Client: A tryptophan lies exposed on a strand of this target, with a methionine, a valine and several basic residues in the same site. The protein is small ribosomal subunit protein bS6, and its sequence is: MRHYELMVILDPSLDERTVAPSLENFLNVIRNDGGSVEKVDVWGRRRLAYEIDKQAEGIYVVLDLNSEPASVKELDRQLNLNETVLRTKVLRRVVEPRKAARVARAAAKAKNRPEASV

The binder is a nanobody, numbered sequentially along its chain, and it starts as: QVQLVESGGGVVQPGRSLRLSCAASGFTSRFSEMGWYRQAPGKQRELVASIWLGDDDTNYADSVKGRFTISRDNSKNTMYLQMNSLKPEDTAVYYCAKILIGPGEDEYYWGQGTQVTVSS

A model of the two together, with the target as the first chain:
């Protein structure tokens, strides 16, 4: 199991209150493989840097996941088939072993999370 | 603290090529995108190309599709813009940008720009 963040940008015509419930069936891809959904963070309606499907805005949701890589890939695939999903982005959290060891010795134990590898 | 340094601009004849480089510094573990913007005299700054720093997904302005290519070298923390078949209309100051995407407003960081002039 690895830590992932998954950003989902949804059709701005949706009601923000229904966004998290509408994702629940998709998230079972993660749960059925023994993973977990740590957080569903609805950021809300935001202006896009460029249009997606002629939309200038989108509803942003960020999901914190513990999952196998294949399950996140399948979740991402299923989301992108949905007409209300404009775009998704996956970020994998990877702790560099040598850097993590140096941070651990510093005693201040907010883990220094590295950028996701490509 | 994100810092961006552009290089590679110059004066070239129509039909020639240039390669812009953007060296980025500063560490982040956030969703982020980098891109090239340009501004011609008397015009608004416009997006030319962008690249997502997670999966290298790219986007291009219609006016440059097929001629320009954005790429990255993760090991050098450097972004490139290969500009082929340059036209006088491509004359502008080109800016490197990094966009940190977060729950609040996005944070934009800009380089100082590099001049590209396409003229005979």
């Amino acid at each position: 199991m690895r830590h992932y963040e998954l950003m989902v940008i949804l059709d701005p015509s949706l009601d923000e209150r229904t966004v998290a419930p509408s994702l629940e069936n998709f998230l079972n891809v993660i749960r059925n493989d023994g993973g977990s959904v740590e957080k569903v963070d609805v950021w809300g309606r935001r202006r896009l840097a460029y249009e997606i499907d002629k939309q200038a805005e989108g509803i942003y949701v960020v999901l914190d996941l513990n999952s196998e890589p294949a399950s996140v890939k399948e979740l991402d695939r299923q989301l992108n088939l949905n007409e209300t999903v404009l775009r998704t982005k996956v970020l994998r959290r990877v702790v560099e072993p040598r850097k993590a060891a140096r941070v651990a010795r510093a005693a201040a134990k907010a883990k220094n999370r590295p950028e996701a590898s490509v | 603290q994100v810092q961006l340094v552009e290089s590679g601009g110059g004066v070239v004849q129509p039909g020639r090529s240039l390669r812009l480089s953007c060296a980025a510094s500063g560490f982040t573990s956030r969703f982020s995108e980098m891109g090239w913007y340009r501004q011609a005299p008397g015009k608004q700054r416009e997006l030319v190309a962008s690249i997502w720093l997670g999966d290298d997904d790219t986007n291009y302005a219609d006016s440059v599709k097929g001629r320009f290519t954005i790429s990255r070298d993760n090991s050098k923390n450097t972004m490139y813009l290969q500009m082929n078949s340059l036209k006088p209309e491509d004359t502008a100051v080109y800016y490197c940008a990094k966009i940190l995407i977060g729950p609040g407003e996005d944070e934009y960081y800009w380089g100082q720009g590099t001049q590209v002039t396409v003229s005979s």

How do the two meet?

Consultant: Structures and outcomes here are computed, not measured, with each mutation's effect inferred from how a prediction model rates the interface. That tryptophan, target W43, lies against I101 and P103 of the binder's CDR3, a loop that also holds target R46. CDR1 rests F31 on the strands, CDR2 pairs two aspartates with target R87 and K89, and binder L47 and N59 meet target Y50. This design is our baseline until a variant beats it.

Client: Take F31L. The binder's phenylalanine touches target E5, M7, V62, K89 and L91. What does leucine do there?

Consultant: Computed binding goes down sharply, and the nanobody can no longer be placed with confidence. Leucine is still hydrophobic, but it probably cannot cover this broad patch as a flat ring does.

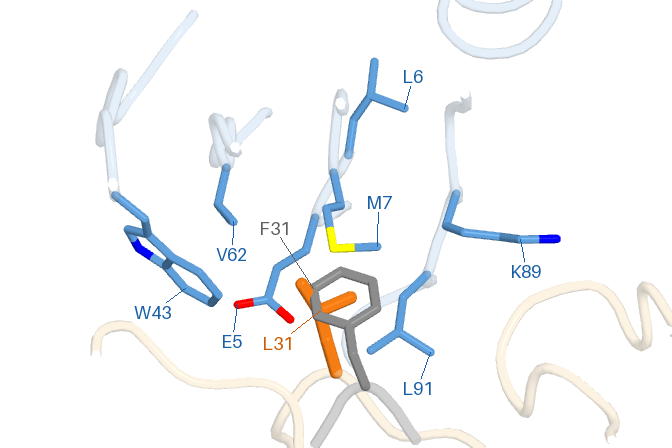
F31L among target E5, M7, V62, K89 and L91, with the old side chain gray, the new one orange and target residues blue. These views use one predicted model apiece and draw its polar contacts as dashes; the discussion ignores those that don't recur across predictions.

Client: What about S50D in CDR2, where the serine only grazes target Y50?

Consultant: That variant ranks far worse. No reliable pose emerges, so the reason is a guess: a charged carboxylate may be costly to shield from water beside the target's tyrosine.

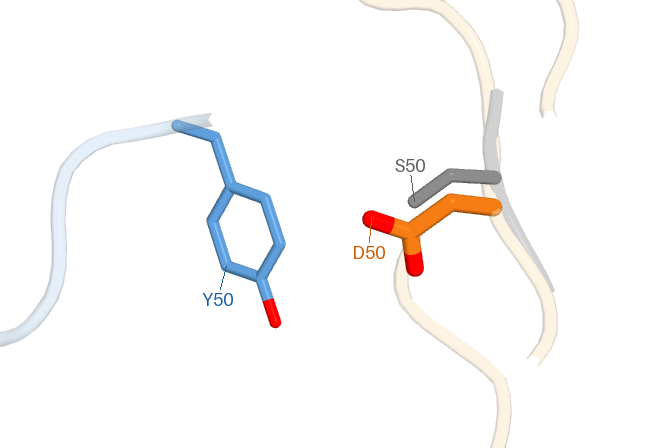
S50D beside target Y50.

Client: Back to the ring lying on target M7, V62 and their neighbours. How does F31I fare?

Consultant: Predicted affinity is much lower, and the placement is uncertain. With leucine and isoleucine both falling short, the patch seems to need the size or flatness of phenylalanine as well as its hydrophobicity.

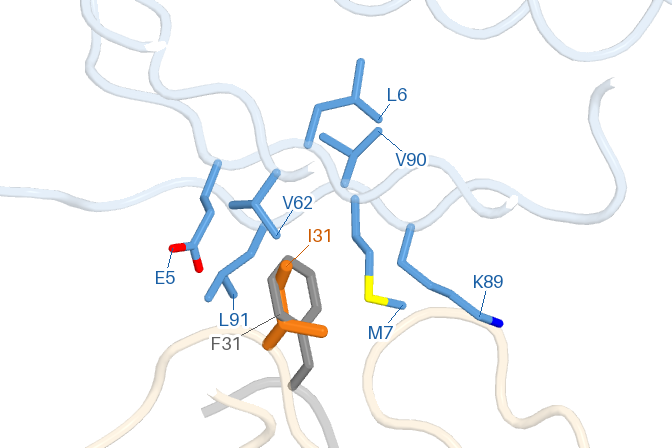
F31I with target E5, M7, V62, K89 and L91.

Client: In CDR3, G102 hydrogen-bonds to target R46 through its backbone. What happens with G102W?

Consultant: It is expected to be a far weaker binder, with no dependable docked position. The indole may find no room, or the loop may need a backbone conformation that glycine adopts most easily.

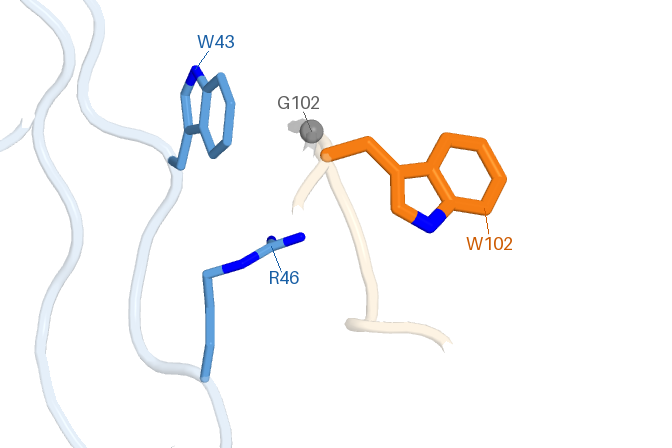
G102W near target W43 and R46.

Client: S29A removes a hydroxyl in CDR1, where the serine brushes target L91 and R93. What is the result?

Consultant: It ranks about the same, so the baseline keeps serine. The binder shifts and the alanine makes no lasting contact, which suggests that those light touches contribute little.

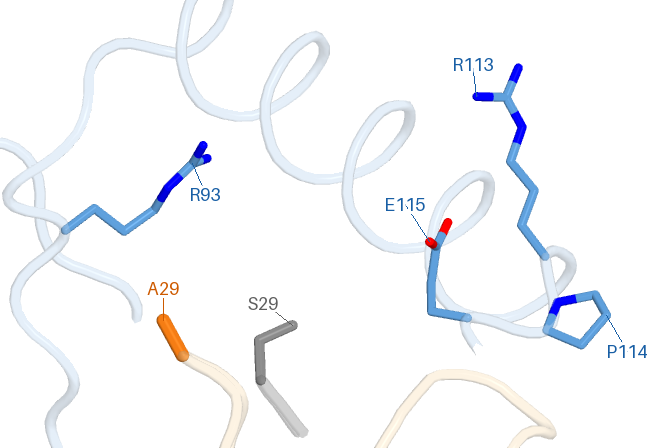
S29A with target R93, R113, P114 and E115.

Client: Binder D106 forms a salt bridge with target R46. How does D106E compare?

Consultant: It is inferior by the score, and its pose is in doubt. The charge is unchanged, so the extra methylene is the likely problem, perhaps carrying the carboxylate past the spot where it fits.

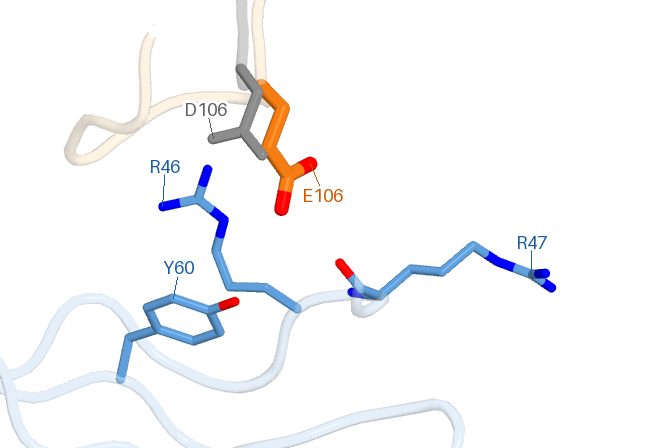
D106E laid onto the earlier design's pose, with target R46, R47 and Y60.

Client: And G104I? This CDR3 glycine also offers its backbone to target R46.

Consultant: Computed binding drops steeply, leaving no trustworthy arrangement to inspect. Isoleucine branches close to the backbone and may keep the loop from turning as it does with glycine.

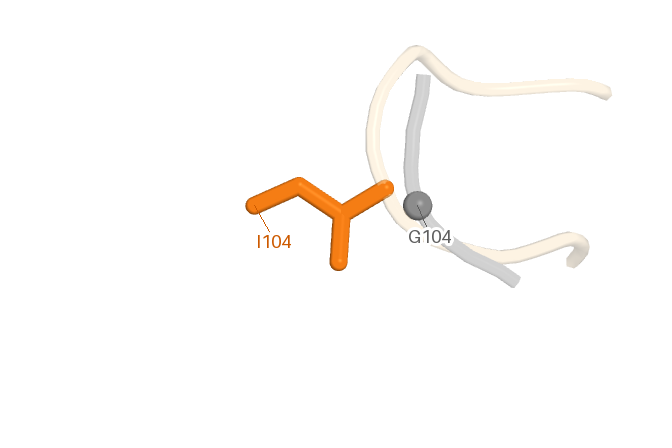
G104I, with no target residue close enough to be drawn.

Client: Suppose that same glycine, bonded to target R46, takes the mutation G104E.

Consultant: The variant ranks worse, though the loss is smaller than with isoleucine. Its pose is again unresolved. An acid could in principle pair with the arginine, but both results suggest that this position favors glycine's flexibility or small size.

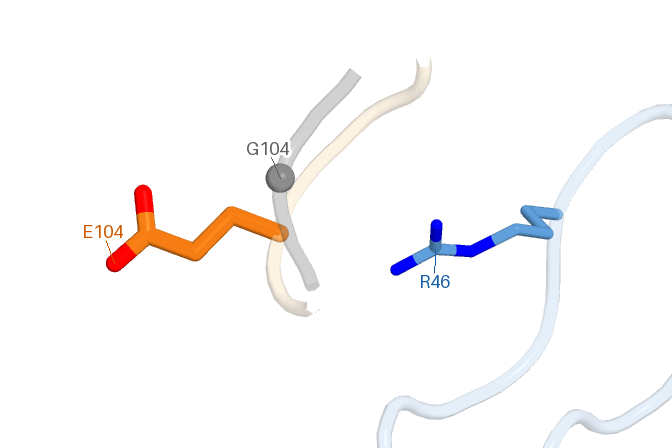
G104E near target R46.

Client: Between those glycines, binder P103 rests on target W43. What does P103V give?

Consultant: A much lower predicted affinity, and no convincing complex. Proline both restrains a backbone and stacks well on aromatic rings, and valine probably replaces neither role.

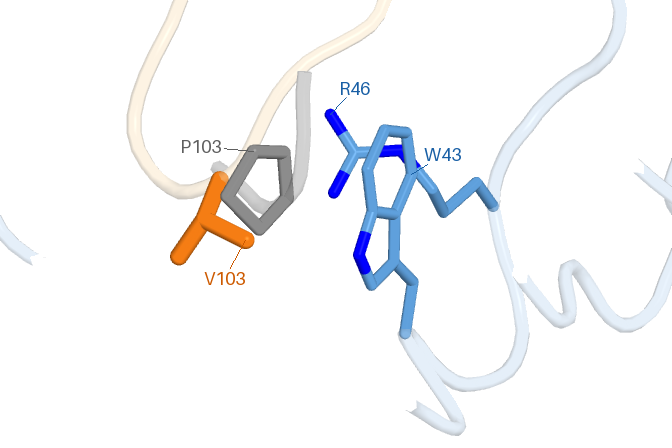
P103V with target W43 and R46.

Client: L53I changes a CDR2 residue that has no steady contact with the target. How does it rank?

Consultant: Better, and it becomes the baseline. The isoleucine also stays off the target, while the overall pose shifts. The contacts don't explain the gain, although an effect on the loop's shape is possible.

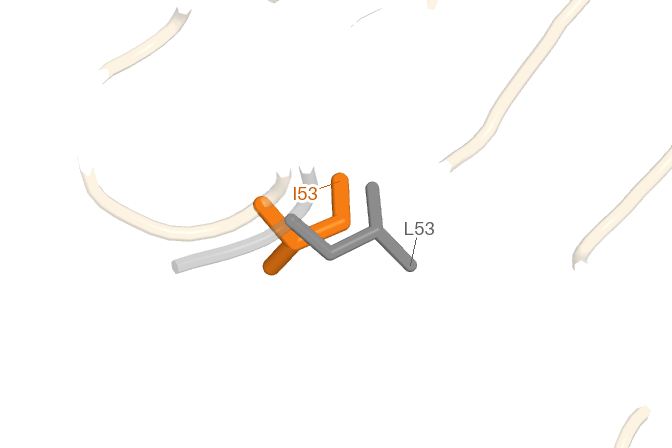
L53I, with no target residue within drawing distance.

Client: Nearby, binder D55 lies against target K89 and forms a salt bridge with it. What about D55Q?

Consultant: Computed binding goes down a long way. Glutamine still touches the lysine but loses the ion pair, and the pose moves. Binder W52 gains a hydrogen bond to target Y50, which apparently cannot make up for the missing charge.

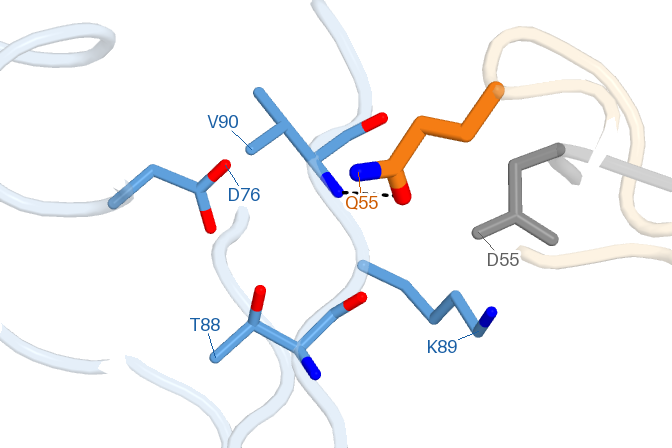
D55Q with target D76, T88, K89 and V90.

Client: In this baseline, F27 of CDR1 leans on target P97. What does F27M do?

Consultant: It is expected to be a weaker binder. Methionine finds no consistent partner, and the nanobody repositions. The ring may matter for that proline contact or for supporting CDR1 itself.

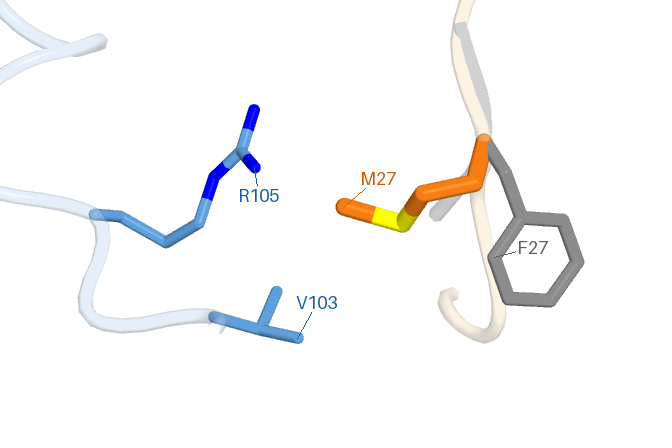
F27M with target V103 and R105, the old binder laid onto the new pose.

Client: E105Q neutralizes a CDR3 glutamate that only just reaches target R46. What follows?

Consultant: Predicted affinity is essentially unchanged, and the baseline stays. Glutamine makes the same glancing contact, so this charge seems to add little, despite the nearby arginine.

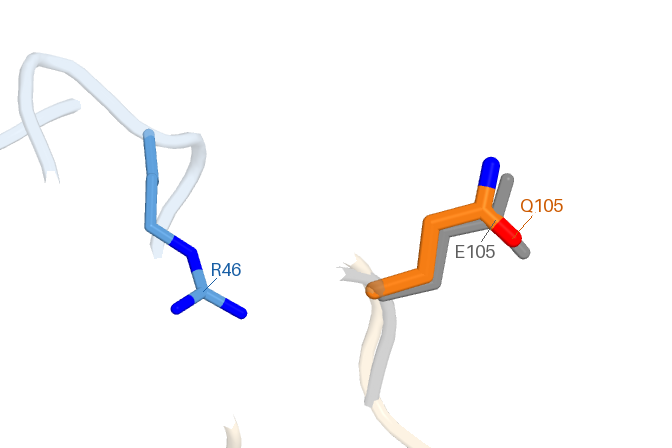
E105Q beside target R46.

Client: Binder I101 currently sits against target W43. How does I101Y turn out?

Consultant: It is superior by the score and is carried forward. The tyrosine lies on target M7, and in the shifted pose binder E33 gains a salt bridge to target R87 while touching and hydrogen-bonding to target Y50. The benefit may come from this resettling as much as from the ring itself.

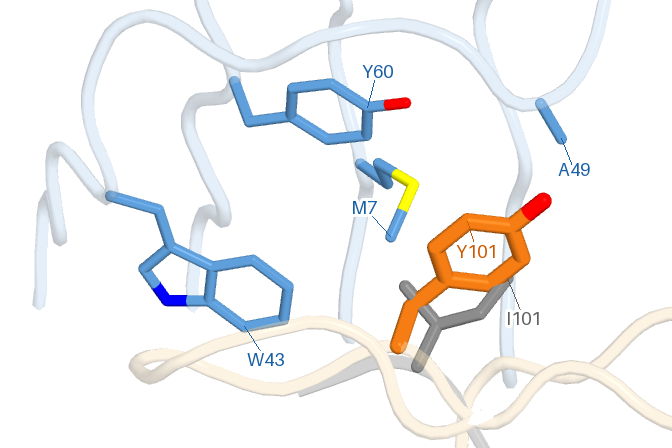
I101Y among target M7, W43, A49 and Y60.

Client: Binder E105 still only skims target R46. What if E105G removes its side chain altogether?

Consultant: Computed binding goes up, making this the baseline. The glycine hardly touches the arginine either, and binder G104 loses its backbone hydrogen bond to it, so the contacts offer no explanation. Since glutamine makes no difference on the earlier baseline, backbone freedom or reduced bulk is a likelier cause than loss of charge.

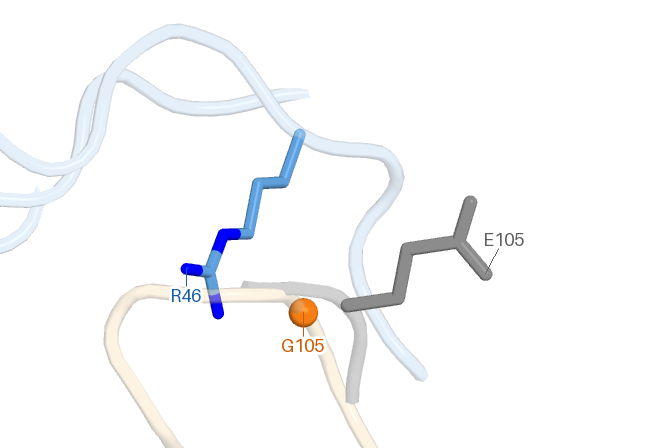
E105G near target R46.

Client: D106N puts an amide in place of the binder acid that pairs with target R46. Where does that land?

Consultant: About level with the baseline, so aspartate stays. Asparagine hydrogen-bonds to target R46, Y60 and the backbone of R47. Elsewhere, binder Y37 bonds to the backbone of target A49, and binder W52 and Y101 gain contact with target M7 and Y60, respectively. These may offset the lost salt bridge. Set beside D106E, albeit on a different baseline, this suggests that length matters more here than charge.

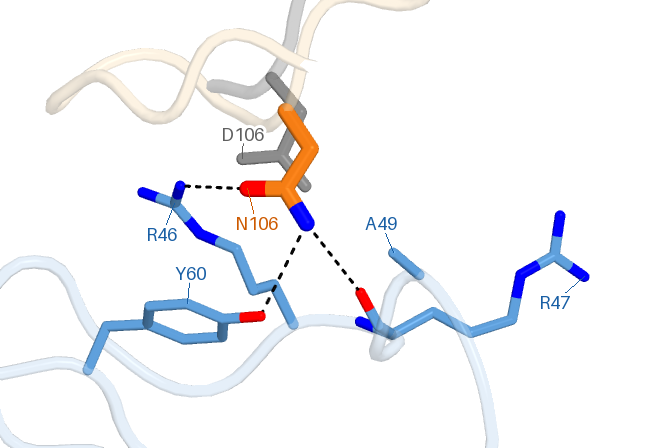
D106N with target R46, R47, A49 and Y60.

Client: D57 in CDR2 makes salt bridges with target R87 and K89. How does D57W do?

Consultant: It ranks far worse. The tryptophan lies against target Y50, R87 and K89, and binder Y101 picks up target Y60, but the ion pairs at this position are gone. Added packing seems a poor substitute for a negative charge beside these basic residues.

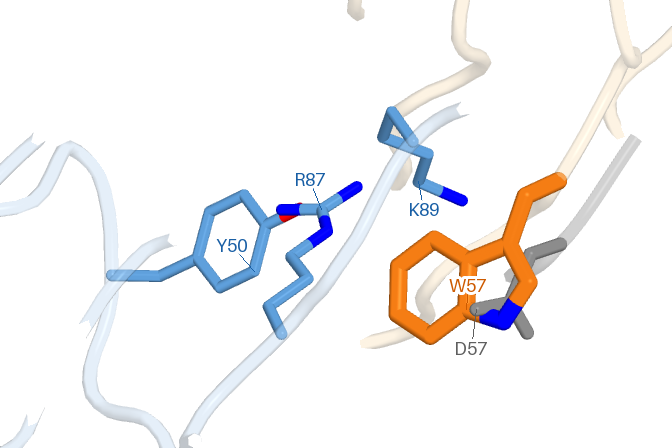
D57W with target Y50, R87 and K89.

Client: And R30G, at a CDR1 arginine that lightly touches target L91?

Consultant: Computed binding holds about steady, and the mutation is not kept. Glycine makes the same marginal contact, so the long side chain appears dispensable.

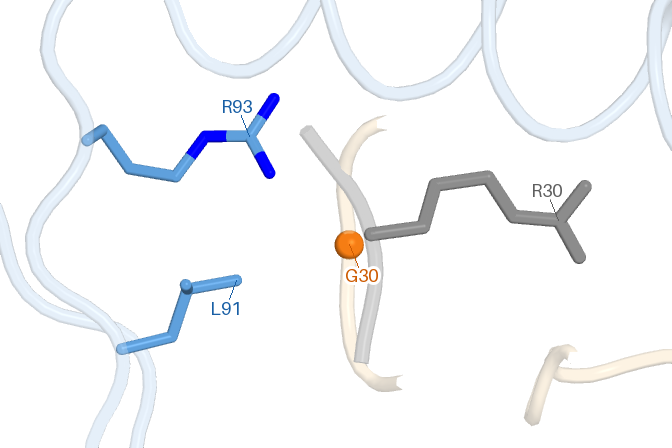
R30G with target L91 and R93, the old binder laid onto the new pose.

Client: Which design comes out best overall?

Consultant: The one carrying L53I, I101Y and E105G. It is expected to be a far stronger binder than the start, and its interface is confidently predicted. Its sequence is: QVQLVESGGGVVQPGRSLRLSCAASGFTSRFSEMGWYRQAPGKQRELVASIWIGDDDTNYADSVKGRFTISRDNSKNTMYLQMNSLKPEDTAVYYCAKILYGPGGDEYYWGQGTQVTVSS

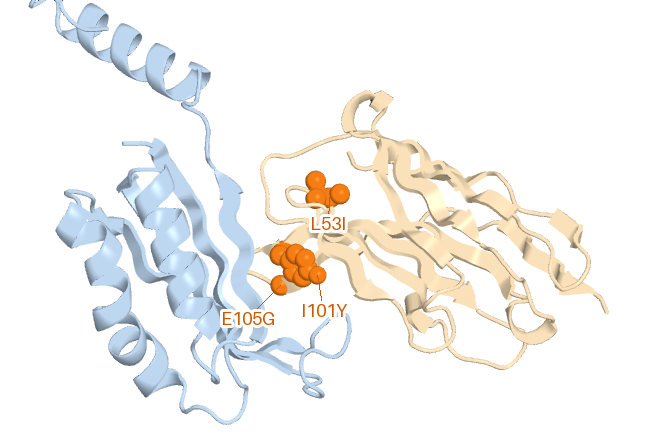
The whole final complex, with the target pale blue, the binder pale orange and the side chains that differ from the start as orange spheres.

Client: So what does this target want from a binder?

Consultant: The predictions favor phenylalanine at binder position 31, covering the strand surface around target M7, V62 and L91, and tyrosine over isoleucine at 101, also on M7. They favor acids facing target R87 and K89: binder D55 and D57, joined in the final model by E33. That glutamate also meets target Y50, along with binder L47 and N59.

Around target W43 and R46, they favor a CDR3 turn with proline at 103 and glycines at 102, 104 and 105, offering a ring to the tryptophan and backbone to the arginine. Binder position 106 suits a short polar side chain, either aspartate or asparagine.

They disfavor leucine or isoleucine at binder position 31, methionine at 27, aspartate at 50, losing either acid at 55 or 57, bulk at 102 or 104, valine at 103 and glutamate at 106. Positions 29 and 30 tolerate smaller residues. Positions with little or no target contact still deserve attention, since predicted affinity rises with isoleucine at 53 and glycine at 105.